Client: Which surface of this Sphingorhabdus DUF11 domain-containing protein does my nanobody cover?

Target: MISKIKYILASAAVFAAMTSAHAASVELNSKIFVEKTTYLPNGTKRTTLEAPKTILPGDNLVFVVNYKNIEAKAANNIIITNPLPNAVNFVETHDGTEIVSVDGGRMWGKLSSLTVRKPDGTYRPALAGDVTHLRWKLNKSIGAGAGGKLIFRGSVK

Starting nanobody: QVQLVESGGGLVQAGGSLRLSCAASGRSFRRYAVAWFRQAPGKEREFVAAVFSFGITEYADSVKGRFTISRDNAKNTVFLQMNSLKPEDTAVYYCAADGSGLWYDDSEGYDYWGQGTQVTVSS

Modelled complex:
């Protein structure tokens, strides 16, 4: 387990989202883990989460965004936006309820509904590698002092 | 609709171990946050442990190092291994699940609840 708050090696944008939410009624706290796969002598695959010491292209990363309502009253209509570092491909979130942007935060939607303009002027469906931002609209009132986690997986480019 | 059934409670001497199970029916809950809460007589229900996607877990300070939560998605079951049990661990243990995947250490954040299983630790 990593209990330490680690500044992400690659992205000031994650800190910007944390700073913005900290100034509101909700405090954000992020952690990052590297998924490491090893093989036991019998060939069985084992996956563990480790602190990010050495990160290689193709490694999977797990991002945990902890949020907490720091006010004495319930928080409603909370929107949490998390920029994705340029070195990271989006893979998936814990629950699939996110919307995404593929154009730097201008337009938002389900990844399956978005398109990307190609250099020749035509369009293609957006892919996970095009994602620049993740966003969650929390559908529950968050009581005073209550909190939760937003968890997503990425891979190193 | 998810239905949760706890099992594995019982009477055990201090220092002993028990393993609780929380089986879900109705549909897979592999994306759900699944937590154990407990309630001793005359006390509020309190958080014990939770398991989230991708192997992320959380524990109450009072049980860290003694309890381990795990999930078997193929069996649609969550386990709580309880070691080095103390009389103060005596409580009804409840399994709870949140279909949104959001973590709450407050019982009000969970949509689905089991009926509970009694754990009694004698000195």
């Amino acid at each position: 387990m990593i209990s330490k708050i680690k500044y992400i090696l690659a992205s000031a944008a994650v800190f910007a989202a944390m700073t913005s939410a900290h100034a509101a009624s909700v405090e954000l706290n992020s952690k990052i883990f590297v998924e490491k796969t090893t093989y036991l002598p019998n060939g069985t695959k084992r996956t563990t989460l480790e602190a990010p010491k050495t990160i290689l292209p193709g490694d999977n990363l797990v991002f945990v965004v902890n949020y907490k309502n720091i006010e004495a009253k319930a928080a409603n209509n909370i929107i949490i936006t998390n920029p994705l570092p340029n070195a990271v491909n989006f893979v998936e979130t814990h629950d699939g309820t996110e919307i995404v942007s593929v154009d730097g935060g201008r337009m938002w939607g389900k990844l399956s509904s978005l398109t990307v303009r190609k250099p020749d002027g035509t369009y293609r469906p957006a892919l996970a590698g095009d994602v620049t931002h993740l966003r969650w609209k929390l559908n529950k009132s968050i009581g005073a002092g209550a909190g939760g986690k937003l968890i997503f997986r990425g891979s190193v480019k | 609709q998810v239905q949760l059934v706890e099992s594995g409670g019982g009477l055990v001497q201090a220092g002993g171990s028990l393993r609780l199970s929380c089986a879900a029916s109705g549909r897979s809950f592999r994306r759900y946050a699944v937590a154990w809460f407990r309630q001793a007589p005359g006390k509020e229900r309190e958080f014990v442990a939770a398991v989230f996607s991708f192997g992320i877990t959380e524990y109450a300070d009072s049980v860290k190092g003694r309890f381990t939560i795990s999930r078997d998605n193929a069996k649609n079951t969550v386990f709580l291994q309880m070691n080095s049990l103390k009389p103060e661990d005596t409580a009804v243990y409840y399994c709870a699940a949140d279909g949104s995947g959001l973590w709450y250490d407050d019982s009000e954040g969970y949509d689905y609840w089991g009926q509970g299983t009694q754990v009694t630790v004698s000195s």

Consultant: It covers several strands and two neighboring loops, around target His94 and Lys140. Numbering is sequential along each chain, without an antibody scheme. All structures and binding outcomes here are predictions, with no measurements behind them.

Client: The first step is G101S, where the binder's glycine grazes target His94, Asp95 and Lys149. Would it bind any differently?

Consultant: No, predicted binding is essentially the same, although Ser101 hydrogen-bonds to target Asp95. The starting design remains the current lead.

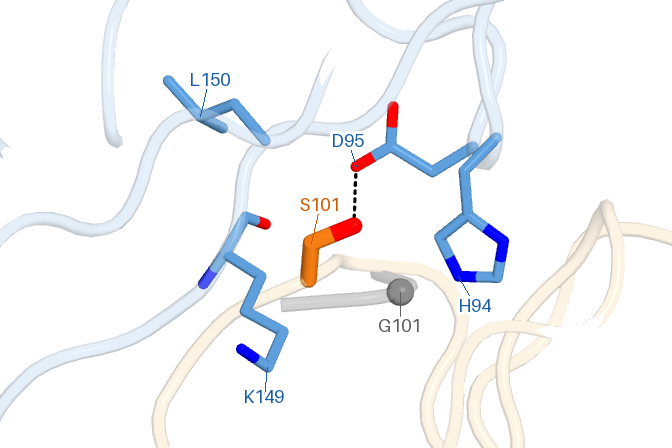
G101S beside target His94, Asp95 and Lys149, with the old side chain gray, the new one orange and target residues blue. Each close-up shows one of several predicted models, with close polar atoms joined by dashes; the text follows the consensus of the predictions, so the two can differ.

Client: Binder Phe54 nestles among target Val62, Ile151, Phe152, Arg153 and Glu92 through His94. Does F54Y enhance binding?

Consultant: No, it reduces predicted binding. Tyr54 hydrogen-bonds to Glu92 but stops packing against Thr93, His94 and Phe152. The added hydroxyl probably unseats the ring.

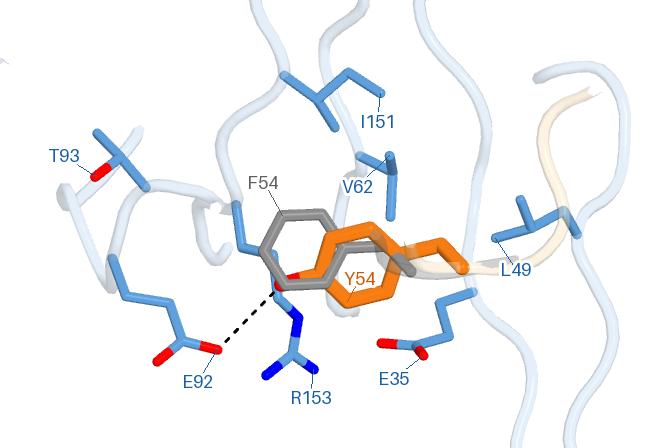
F54Y among target Val62, Glu92, Ile151 and Arg153.

Client: Binder Trp103 lies against target Gly148 and Lys149, with a backbone-to-backbone hydrogen bond to Gly148. What is expected of W103Y?

Consultant: Likely comparable binding, so the current lead stays. Tyr103 instead hydrogen-bonds to the target backbone from Ser141 to Gly143 and rests against Ile142, Ala146 and Gly147, apparently an even trade.

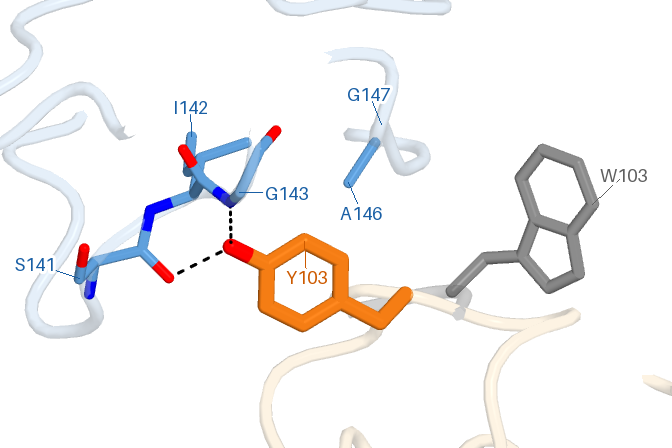
W103Y near target Ser141, Ile142 and Ala146, with the old binder laid onto the new pose.

Client: Tell me whether W103P, replacing that same tryptophan, leaves binding better or worse.

Consultant: Better, as modelled, and this becomes the current lead. Pro103 packs against target Ile142 and Ala146, while binder Ser100 and Tyr104 gain contacts with target Asp95 and Lys149, respectively. Tyrosine reaches Ile142 and Ala146 too, so proline's advantage may lie in stiffening CDR3.

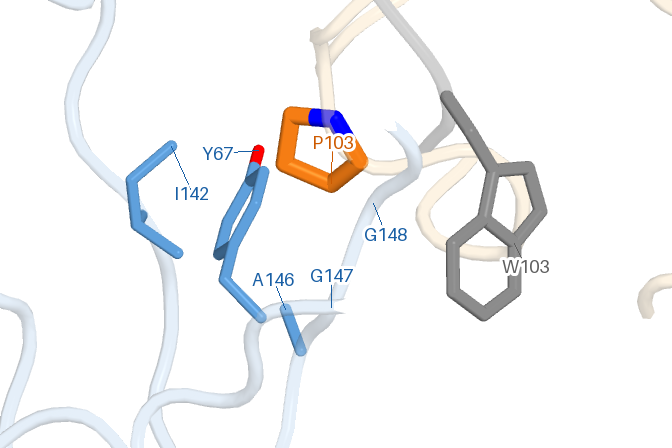
W103P near target Ile142 and Ala146, with the old binder laid onto the new pose.

Client: Binder Gly109 hydrogen-bonds through its backbone to target Lys140. Could G109Y give the target a stronger partner?

Consultant: Yes, a stronger predicted partner, and the mutation is kept. Tyr109 lies along Lys140 and hydrogen-bonds to the target backbone at Ser141 and Gly143. That hold on the loop seems to outweigh losses elsewhere, including binder Asp98's salt bridge to Lys140.

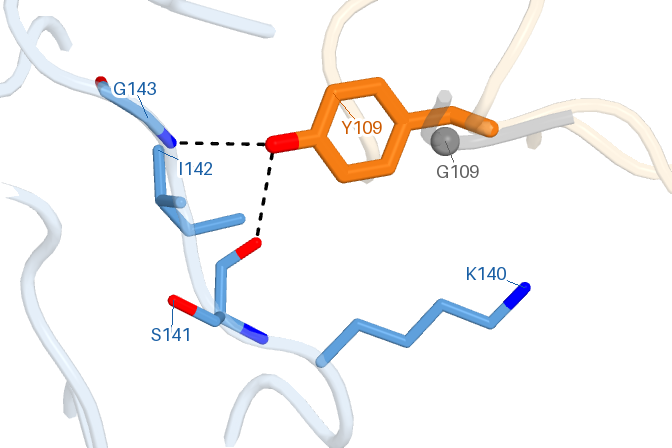
G109Y beside target Lys140, Ser141 and Gly143.

Client: Binder Ala33, in CDR1, only brushes target His94. True or false: A33V strengthens binding.

Consultant: False; computed binding is essentially unchanged, and alanine stays. Valine also just skims His94, so its extra bulk seems to add nothing.

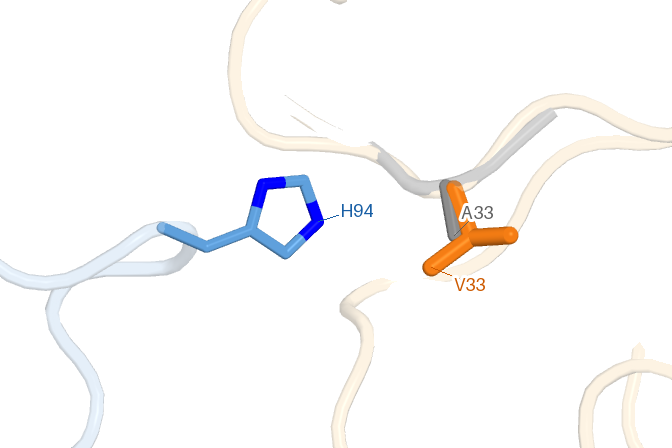
A33V near target His94.

Client: Would F54I, replacing the binder's ring against target Val62, Ile151 and Phe152, change binding?

Consultant: Yes, it is predicted to bind far more weakly. No reliable pose emerges, so contacts cannot explain why. Perhaps a branched side chain, though hydrophobic, cannot fill a space suited to a flat ring.

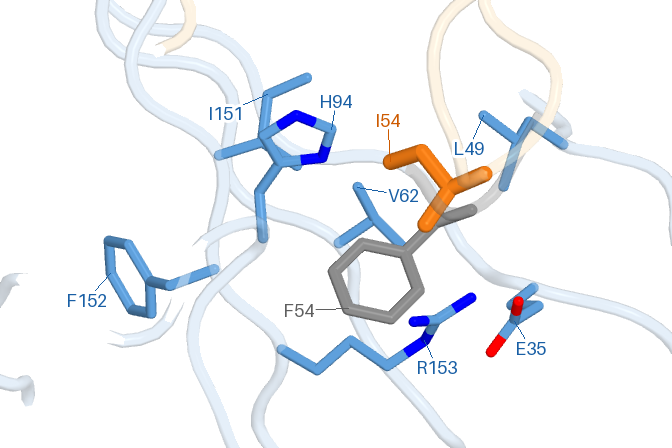
F54I among target Val62, Ile151 and Phe152.

Client: Binder Ser100, in CDR3, rests against target Asp95. Does S100Y enhance binding?

Consultant: No, it sharply reduces expected binding. Tyr100 meets target Thr97 instead, suggesting that the ring is too large for serine's place beside this loop.

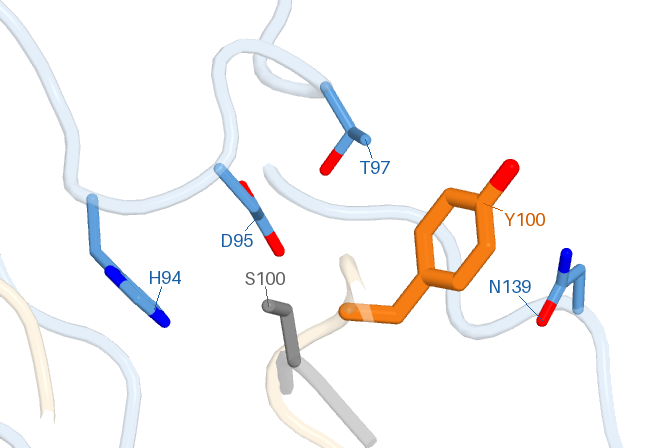
S100Y near target Asp95, Thr97 and Asn139.

Client: What is expected of F54D, at the binder position facing target Val62, Glu92 and Ile151?

Consultant: Likely severely impaired binding, with no dependable pose. Aspartate would presumably bury a negative charge among nonpolar side chains and near Glu92.

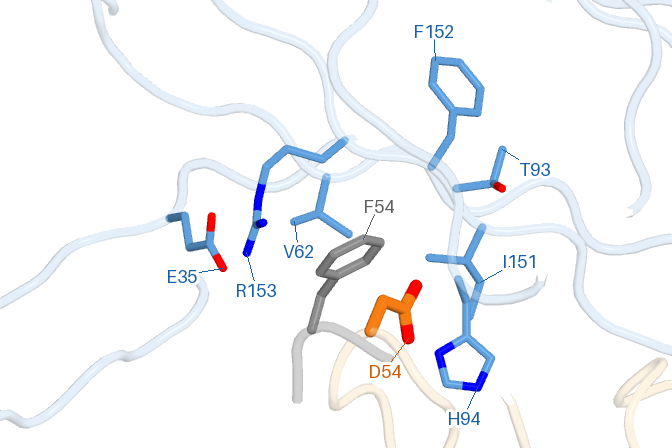
F54D laid onto the earlier pose, near target Val62, Ile151 and Arg153.

Client: Binder Tyr104 leans on target Lys149. Is binding better or worse with Y104E?

Consultant: Far worse in the prediction, which yields no trustworthy placement. Glutamate could in principle pair with lysine, but this spot may need a ring against the lysine's hydrocarbon stem.

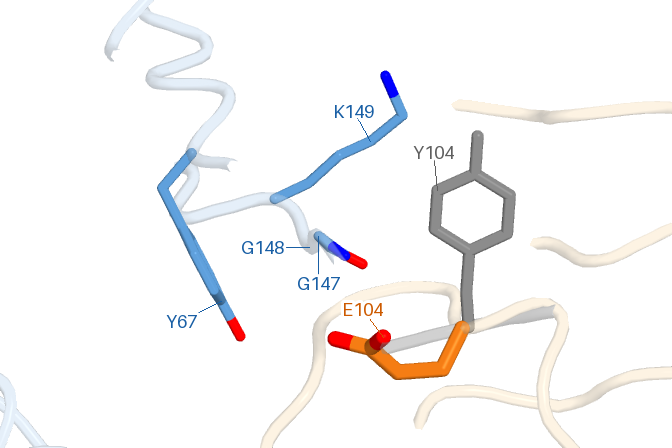
Y104E laid onto the earlier pose, near target Gly148 and Lys149.

Client: Binder Pro103 sits against target Ile142, Ala146 and Gly147. Could P103D make a stronger partner?

Consultant: No, a weaker one, as modelled. Asp103 gains a backbone hydrogen bond with Gly147 but loses Ile142, and binder Tyr109 stops packing against target Lys140. A more flexible, charged residue probably suits this nonpolar patch poorly.

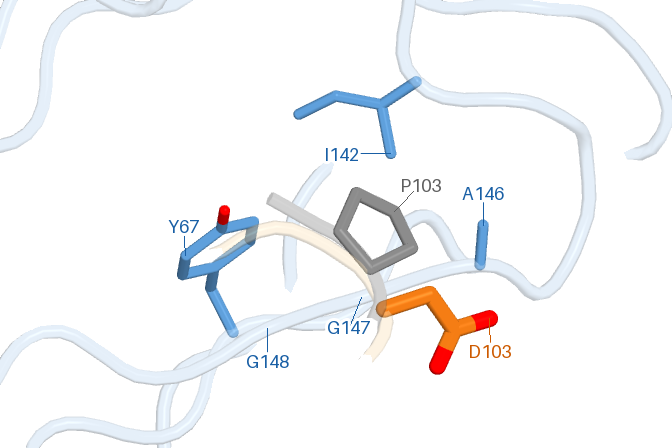
P103D beside target Ile142, Ala146 and Gly147.

Client: Binder Arg31, in CDR1, touches target Asp95 and hydrogen-bonds to its backbone. True or false: R31G strengthens binding.

Consultant: False; predicted binding gets much weaker. Gly31 scarcely reaches target His94, and binder Ile56 and Tyr109 lose packing against target Val62 and Lys140, respectively. The arginine may steady the whole binder's position.

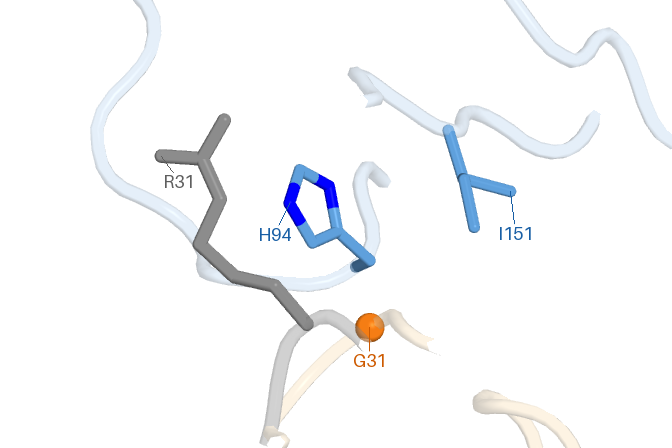
R31G near target His94 and Ile151, with the old binder laid onto the new pose.

Client: Binder Ile56, in CDR2, contacts target Phe33, Leu49, Val62, Val64, Lys149 and Ile151. Would I56A bind any differently?

Consultant: Yes, far more weakly by prediction, and without a convincing pose. Alanine is probably too short to cover this hydrophobic face of the strands.

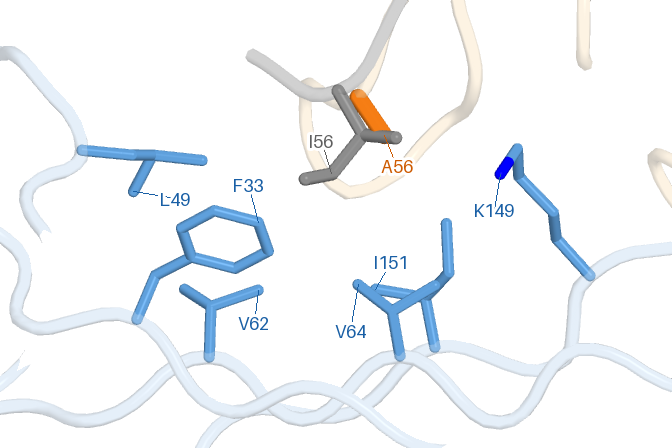
I56A laid onto the earlier pose, near target Phe33, Leu49, Val62 and Val64.

Client: In the current lead, Gly101's backbone hydrogen-bonds to target Tyr67. Does G101S enhance binding in this setting?

Consultant: Yes, it enhances predicted binding and is carried forward. Ser101 keeps that bond and adds one to target Asp95. Binder Arg31 gains a salt bridge to target Glu92 and a hydrogen bond to Thr93's backbone, while binder Ala33's backbone bonds to target His94. The Asp95 bond brings no gain in the first step, so the benefit probably depends on the CDR3 shaped by Pro103, Tyr109 or both.

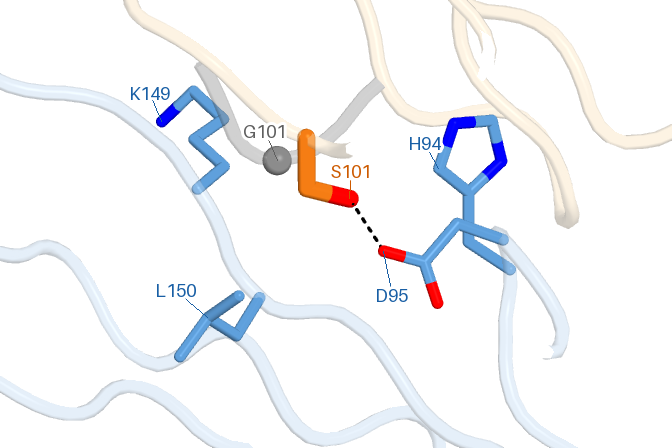
G101S beside target His94, Asp95 and Lys149.

Client: Binder Pro103 still meets target Ile142, Ala146 and Gly147. What is expected of P103T?

Consultant: Likely greatly impaired binding. Thr103 exchanges that packing for a hydrogen bond to Gly147's backbone, and binder Ser100 and Ser101 lose their bonds to target Asn139 and Tyr67, respectively. This again suggests that proline holds the loop in shape.

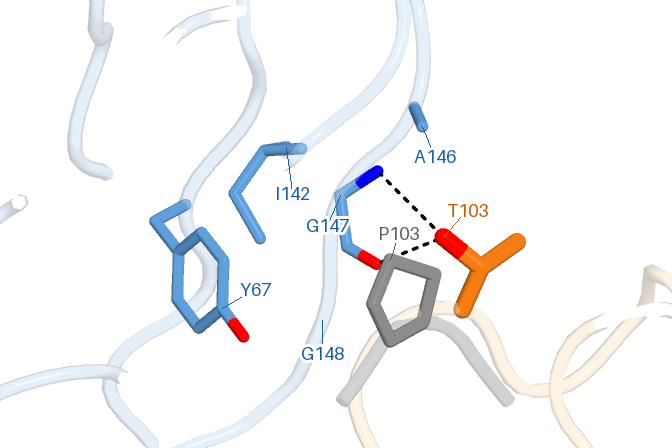
P103T near target Tyr67, Ile142 and Gly147.

Client: Binder Gly55 lightly touches target Leu49. Tell me whether G55E binds better or worse.

Consultant: Neither; computed binding looks about equal, so glycine stays. Glu55 rests against Leu49, which presumably offers its charge nothing.

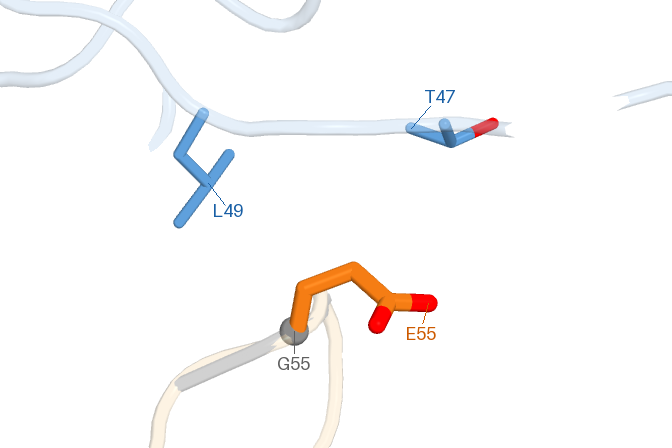
G55E beside target Thr47 and Leu49.

Client: Binder Tyr32 makes only glancing contact with target His94. Could Y32L make a stronger partner?

Consultant: No, an equivalent one by prediction, and it is not kept. Leu32 is just as peripheral, and binder Arg31's new contact with target Gly96 seems to matter little.

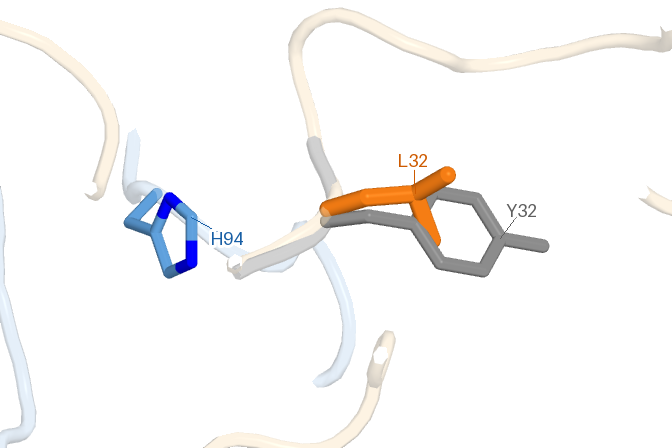
Y32L near target His94.

Client: Which design comes out best overall?

Consultant: The one carrying W103P, G109Y and G101S, all in CDR3. It is predicted to bind far better than the start, with a confidently modelled interface.

Its sequence: QVQLVESGGGLVQAGGSLRLSCAASGRSFRRYAVAWFRQAPGKEREFVAAVFSFGITEYADSVKGRFTISRDNAKNTVFLQMNSLKPEDTAVYYCAADGSSLPYDDSEYYDYWGQGTQVTVSS

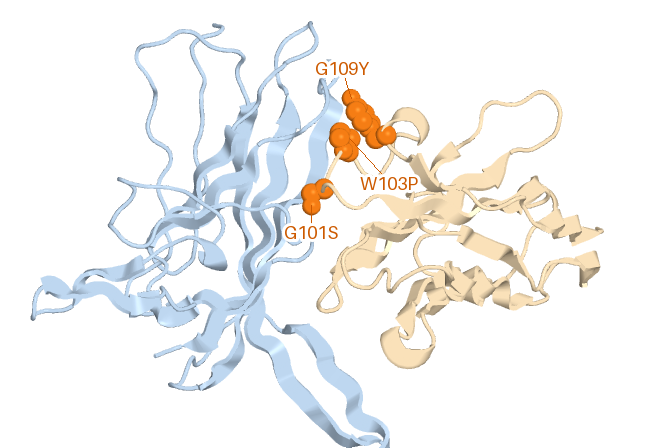
The final complex, with the target pale blue, the binder pale orange and the side chains changed by G101S, W103P and G109Y as orange spheres.

Client: What does this target want from a binder?

Consultant: On the strands, the predictions favor well-fitted hydrophobic side chains: the binder's unsubstituted Phe54 ring and bulky Ile56 over target Val62 and Ile151, and aromatic Tyr104 against target Lys149.

Around target Glu92 to Asp95, they favor polar partners, namely the binder's long, positive Arg31 and, with the other CDR3 mutations present, Ser101, next to a small Ser100. From target Lys140 to Gly147, they favor a rigid proline at binder position 103 and a tyrosine at 109 that both packs and hydrogen-bonds.

The mutations tried at binder positions 32, 33 and 55 make little predicted difference. The predictions argue against replacing Phe54, trimming Arg31 or Ile56, putting a large ring at 100, making 104 acidic, or trading Pro103 for aspartate or threonine. A new hydrogen bond is no assurance of a gain when it costs packing.